Biochemist: The target is an mRNA interferase: MIGEYKRYDVVLIDFGENTIGSEQDGIRPAIIIQNDKGNIFSSTTIAMPITSNIKHLNQPTHALLKKSKENGLPYNSMILAECLRQVSEKRIIKKMGAIKNKEMREKIKEIYLANFEG

The starting binder is a nanobody, numbered sequentially along its chain: QVQLVESGGGLVQAGDSLRVSCAGSGFTFSKSSMGWFRQAPGKEREFVASILRKGVTNYADSVRGRFTISRDNAESMMYLQMNSLKPEDTAVYYCAAITPDYVGGTGGNYYDYWGQGTQVTVSS

Predicted structure:
Amino acid sequence: MIGEYKRYDVVLIDFGENTIGSEQDGIRPAIIIQNDKGNIFSSTTIAMPITSNIKHLNQPTHALLKKSKENGLPYNSMILAECLRQVSEKRIIKKMGAIKNKEMREKIKEIYLANFEG
Amino acid sequence: QVQLVESGGGLVQAGDSLRVSCAGSGFTFSKSSMGWFRQAPGKEREFVASILRKGVTNYADSVRGRFTISRDNAESMMYLQMNSLKPEDTAVYYCAAITPDYVGGTGGNYYDYWGQGTQVTVSS
Repeated sequence: MIGEYKRYDVVLIDFGENTIGSEQDGIRPAIIIQNDKGNIFSSTTIAMPITSNIKHLNQPTHALLKKSKENGLPYNSMILAECLRQVSEKRIIKKMGAIKNKEMREKIKEIYLANFEG
Repeated sequence: QVQLVESGGGLVQAGDSLRVSCAGSGFTFSKSSMGWFRQAPGKEREFVASILRKGVTNYADSVRGRFTISRDNAESMMYLQMNSLKPEDTAVYYCAAITPDYVGGTGGNYYDYWGQGTQVTVSS
């Protein structure tokens, strides 16, 4: 994806109409977490879905993300690091905003590592 | 003013084909993702098909293989070709758009603008 999307962009993604297992589907916001070199040279990226259904916020792979004009979210939401997924750039509908807050970026890194470390 | 206007609905027999159209104005059509929804009497509005700004299509299981969504960005038109129509396809068909300038919706439906609908009736 040549220069269109960067890590920490909040984007609207169509994950498709998929009913297999517990996969996230439909249209929902997500955070691009693939590094920017990867975003330039690949037709796919890696994203963490975002839900407005805030449940189990104490789970180590979840993080609260309050709505703001900067991130473009319409509701206070929760990031689901355990649901990260490779997606084609063609599934990205639009950029909603970005995460620029340093503390929130650090939290995103923490929930990503929590998923890896178990 | 954003406008979405459906046309091409009508009364057809089971097994027939019909094409409905949606004309969009007041927004950048080529940068928008578009969809078709339908609502039968007494039922909730349901997803039928979508076509994203970069051409990715998606279909409800009930119409996959029978319906084809397409778009003409130069004419600001979206189409739904409906083949092998069944009585259960009877509904008002709505055009909907996700535009680059607005983000609305909840965790389920992010379509910003909706047309008034066109009636499709499939008789046995």

How does it sit?

Structural biologist: Mainly through two loops. CDR2 meets target Asp14 and the stretch from Lys90 to Ile93. CDR3 covers target Leu12, Ile27 and Pro29 and hydrogen-bonds to Lys94. All structures and outcomes here are computed, and none has been checked by experiment. Each round is compared with the template, the best design so far.

Biochemist: What comes of changing binder Ser50 to Val and Leu52 to Tyr, both in CDR2?

Structural biologist: The pair is predicted to bind more weakly. Ser50 grazes target Asp14, while Leu52 rests against Asp14, Arg91 and Ile93. The variant has no reliable pose. Tyrosine may be too bulky, but either change could be responsible.

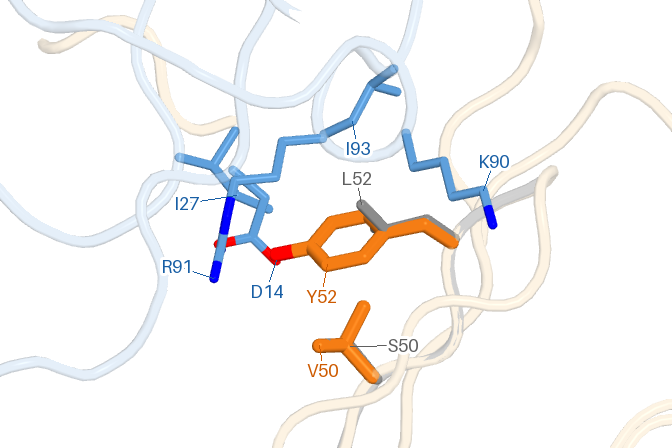
Ser50 to Val and Leu52 to Tyr, overlaid on the earlier pose near target Asp14, Arg91 and Ile93, with old side chains gray, new ones orange and target residues blue. Throughout, dashed lines are the polar contacts of just the one model drawn; the description keeps to bonds found in a majority of the models.

Biochemist: And Tyr110 to Arg, in CDR3?

Structural biologist: That scores below the template. Tyr110 covers target Leu12, Ile27, Pro29 and Pro74. Arginine gives no dependable pose, plausibly because a charged group suits this hydrophobic patch poorly.

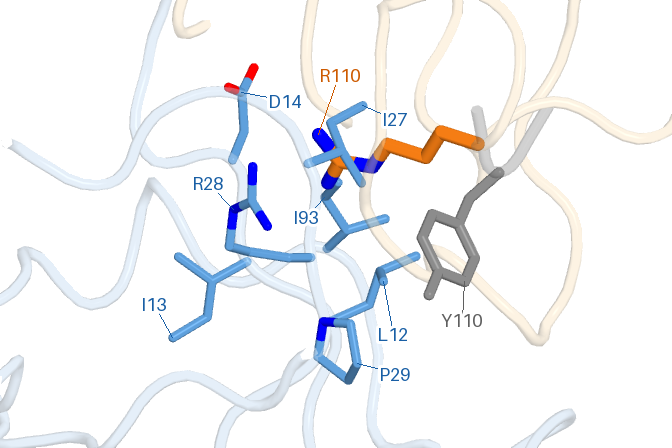
Tyr110 to Arg, overlaid on the earlier pose near target Leu12, Ile27 and Pro29.

Biochemist: What about Arg53 to His, in CDR2?

Structural biologist: A predicted gain, and it becomes the template. Arg53 forms a salt bridge with target Glu4 and hydrogen bonds to Tyr5 and the Ile93 backbone. Histidine only brushes Ile92 and Ile93, so the contacts don't explain the gain.

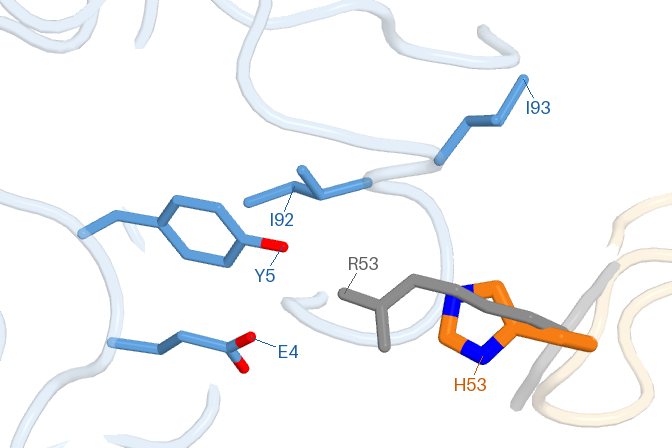
Arg53 to His, with target Glu4, Tyr5, Ile92 and Ile93.

Biochemist: How do Gly107 to Glu and Asp112 to Leu fare in CDR3?

Structural biologist: Together they are expected to reduce affinity sharply. Gly107 skims target Tyr75, and Asp112 pairs with Lys94. Leucine cannot make that salt bridge, and glutamate adds bulk and charge, but with no trustworthy pose their shares are unclear.

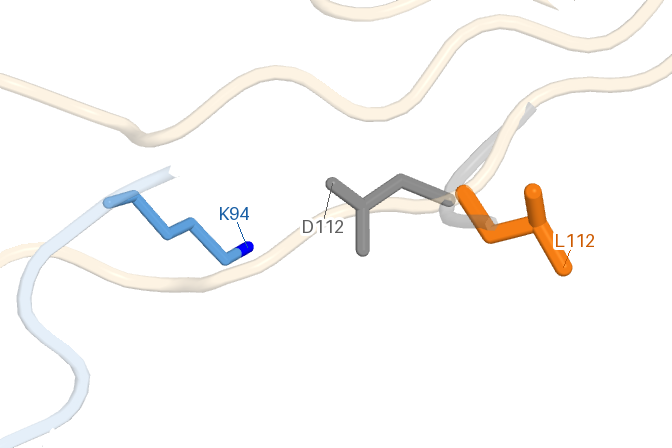
Asp112 to Leu, overlaid on the earlier pose beside target Lys94.

Biochemist: Back in CDR2, what does Ser50 to Asp do?

Structural biologist: It scores far below the template. The serine lies at the edge of target Asp14, so an aspartate would probably bring two negative charges together. No convincing pose emerges to confirm that.

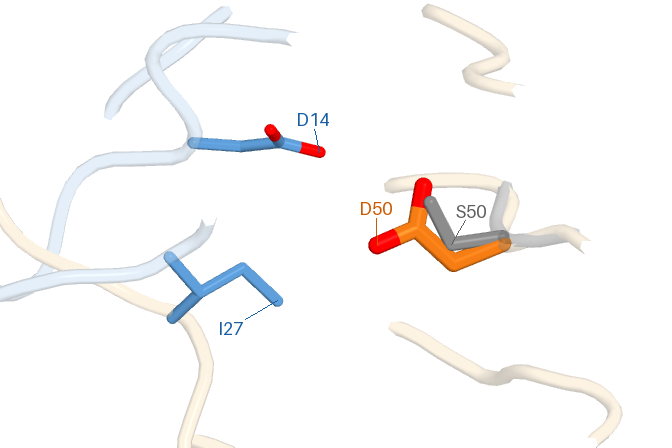
Ser50 to Asp, overlaid on the earlier pose near target Asp14 and Ile27.

Biochemist: And Leu52 to Ala?

Structural biologist: A large predicted loss. Leucine fills the space among target Asp14, Arg91 and Ile93. The alanine variant's placement is uncertain, but a lone methyl group would likely leave a gap. Since the variant with tyrosine also fell, a medium-sized hydrophobic residue may fit best.

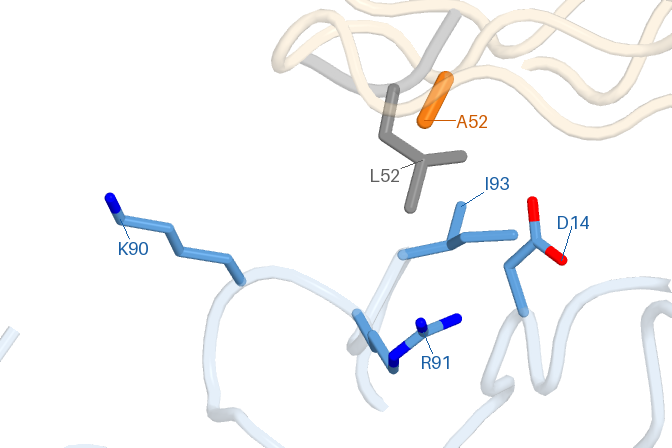
Leu52 to Ala, with target Asp14, Arg91 and Ile93.

Biochemist: Further along CDR2, what about Tyr59 to Arg?

Structural biologist: Predicted binding is about the same, so the template stays. Both side chains make only glancing contact with target Glu17, and the new positive charge finds no salt bridge.

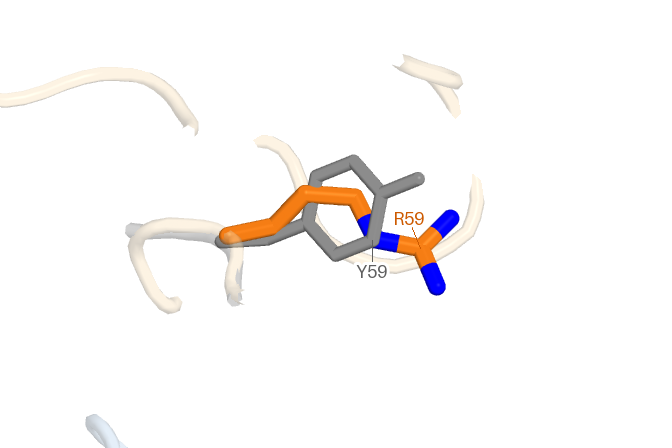
Tyr59 to Arg, with no target residue close enough to draw.

Biochemist: What happens with Tyr111 to Asp, in CDR3?

Structural biologist: It is predicted to bind much more weakly. The tyrosine ring leans on target Ile27. A short, charged aspartate presumably cannot replace that hydrophobic contact, though its pose is unresolved.

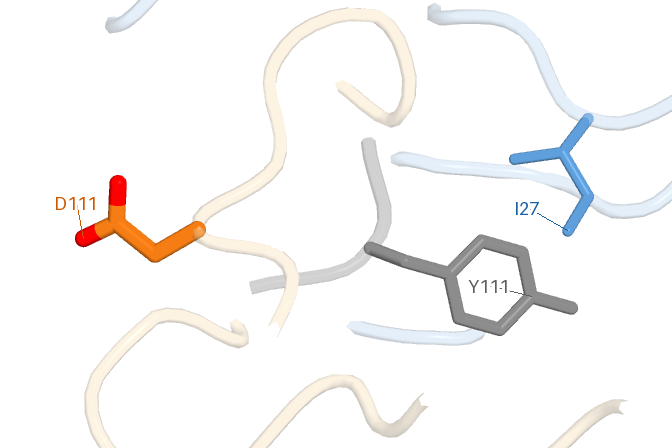
Tyr111 to Asp, overlaid on the earlier pose beside target Ile27.

Biochemist: And Tyr59 to Thr?

Structural biologist: It scores roughly level with the template and is not kept. Threonine, like tyrosine, hardly reaches target Glu17. Three quite different side chains behave alike, suggesting this position contributes little.

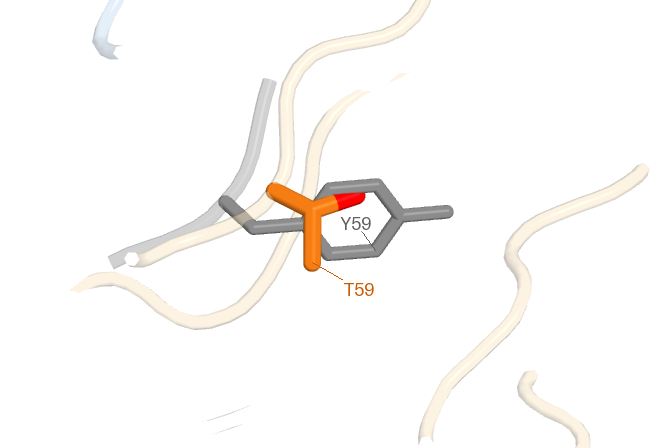
Tyr59 to Thr, with no target residue near enough to show.

Biochemist: How about Ser33 to Gly in CDR1, with Thr99 to Lys in CDR3?

Structural biologist: That combination brings a steep predicted loss and no reliable pose. In the template, Ser33 lightly touches target Ile93, and Thr99 does the same with Lys94. The new lysine might repel Lys94, or glycine might loosen CDR1; this round cannot separate them.

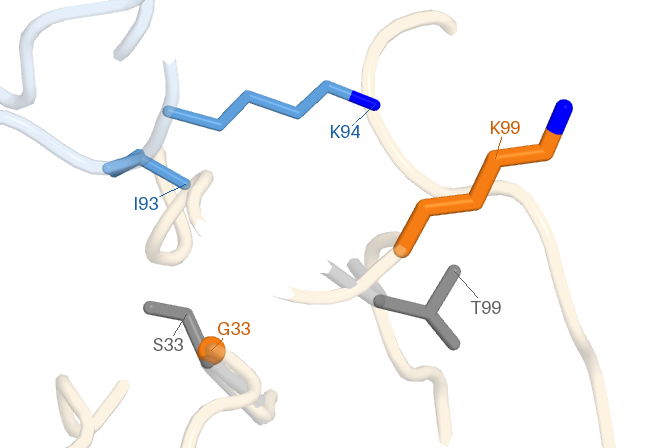
Ser33 to Gly and Thr99 to Lys, overlaid on the earlier pose near target Ile93 and Lys94.

Biochemist: What does Asn58 to Arg do in CDR2?

Structural biologist: It is expected to enhance affinity and is carried forward. Asparagine hydrogen-bonds to target Asp14. Arginine makes a salt bridge there and also lies against Gly16 and Glu17, so its reach and charge seem to suit this acidic patch. Binder His53 also gains hydrogen bonds to the backbone of target Ile92 and Ile93. Meanwhile, framework Phe47 leaves target Glu17, and framework Asp61 comes near that like charge.

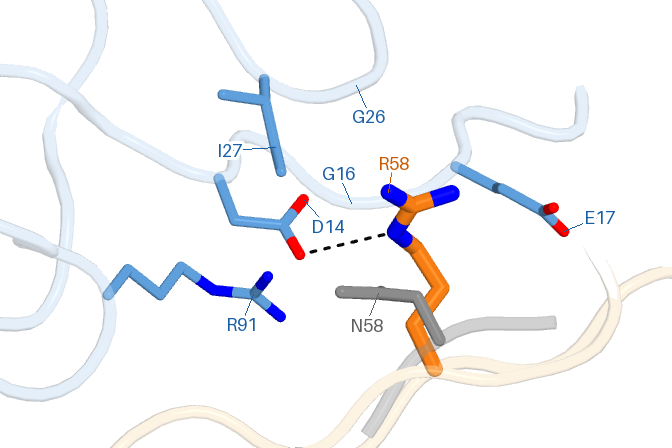
Asn58 to Arg, with target Asp14, Gly16 and Glu17.

Biochemist: And Tyr102 to Gly with Gly107 to Pro, in CDR3?

Structural biologist: The pair scores above the template and replaces it. Position 102 hydrogen-bonds to target Lys94 through its backbone, which glycine still does. Gly107 has no lasting contact in the template, whereas proline settles against target Tyr75 and may stiffen the loop. Neither change can be credited alone. The gain comes despite binder Asp112 losing its salt bridge to Lys94, and Arg58 its packing against Asp14.

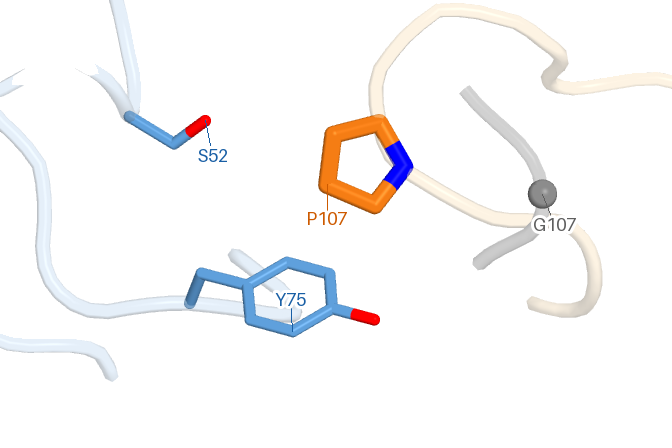
Gly107 to Pro near target Ser52 and Tyr75, with the old binder overlaid on the new pose.

Biochemist: What about Tyr110 to Trp?

Structural biologist: This is predicted to bind more tightly, making it the new template. Tyrosine by now contacts target Leu12, Ile27 and Pro29. Tryptophan keeps those and extends to Pro74, Tyr75 and Met96. Taken with the arginine result, this suggests the patch favors a broad, uncharged ring.

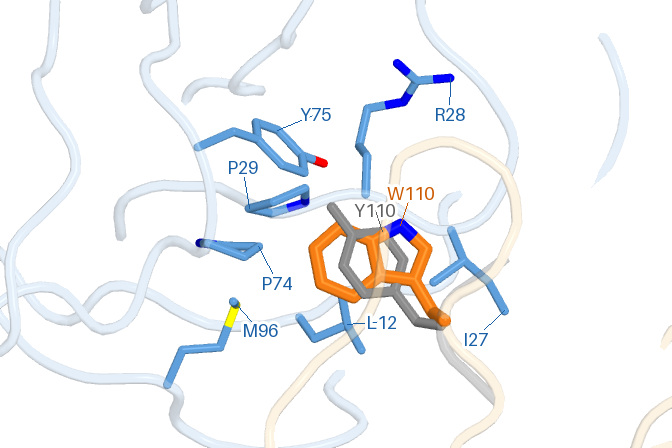
Tyr110 to Trp, with target Leu12, Ile27, Pro29, Pro74, Tyr75 and Met96.

Biochemist: How do Val56 to Glu in CDR2 and Ile98 to Leu in CDR3 fare?

Structural biologist: They score far below the template. Val56 rests on target Lys90, and Ile98 nestles against Leu12, Ile93 and Lys94. Glutamate could in principle pair with Lys90, but the variant has no credible pose. Losing valine's nonpolar surface or altering the branching at 98 could each be the cause.

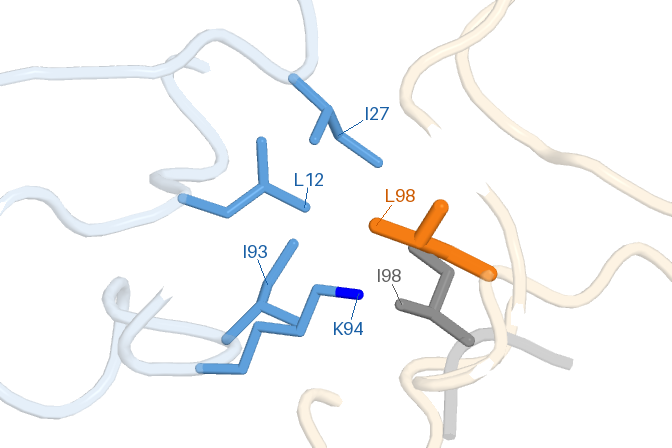
Ile98 to Leu, with target Leu12, Ile27, Ile93 and Lys94.

Biochemist: And His53 to Gly with Arg58 to Asn, in CDR2?

Structural biologist: These are expected to reduce affinity. Glycine gives up histidine's hold on target Ile92 and Ile93, and asparagine trades the Asp14 salt bridge for a hydrogen bond. Around target Glu17, binder Phe47 returns and Asp61 withdraws, but a salt bridge from framework Arg64 disappears. The loss fits arginine's earlier advantage at 58, though both changes may contribute.

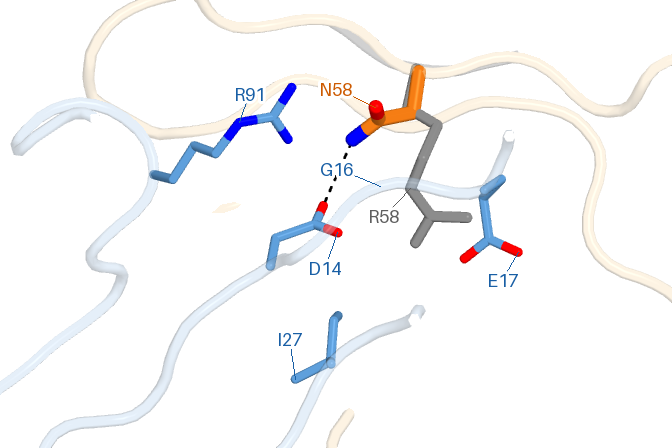
Arg58 to Asn, with target Asp14, Gly16 and Glu17.

Biochemist: Which design is best overall?

Structural biologist: The one carrying Arg53 to His, Asn58 to Arg, Tyr102 to Gly, Gly107 to Pro and Tyr110 to Trp. It is predicted to bind far more tightly than the start, with moderate confidence in its modelled interface.

Its sequence is: QVQLVESGGGLVQAGDSLRVSCAGSGFTFSKSSMGWFRQAPGKEREFVASILHKGVTRYADSVRGRFTISRDNAESMMYLQMNSLKPEDTAVYYCAAITPDGVGGTPGNWYDYWGQGTQVTVSS

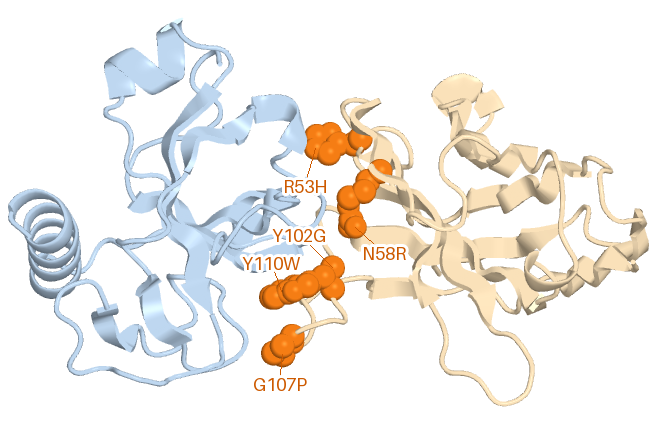
The whole final complex, with the target pale blue, the binder pale orange and side chains that differ from the start as orange spheres.

Biochemist: So what does this target want from a binder?

Structural biologist: The predictions favor hydrophobic cover from CDR3: a large aromatic at binder position 110 over the target's Leu12, Ile27 and Pro29 patch, with Tyr111 and Ile98 alongside. They also favor Pro107 together with Gly102, and retain backbone hydrogen bonds from 99 and 102 to target Lys94.

In CDR2, they favor leucine at 52 against target Ile93, histidine at 53 beside the Ile92 and Ile93 backbone, and a long, positive side chain at 58 for target Asp14. Position 59 looks tolerant.

They argue against arginine at 110, aspartate at 50 or 111, and shrinking Leu52. Tyr52, Glu56, Leu98, Lys99, Glu107 and Leu112 also deserve caution, though each appears only alongside another change.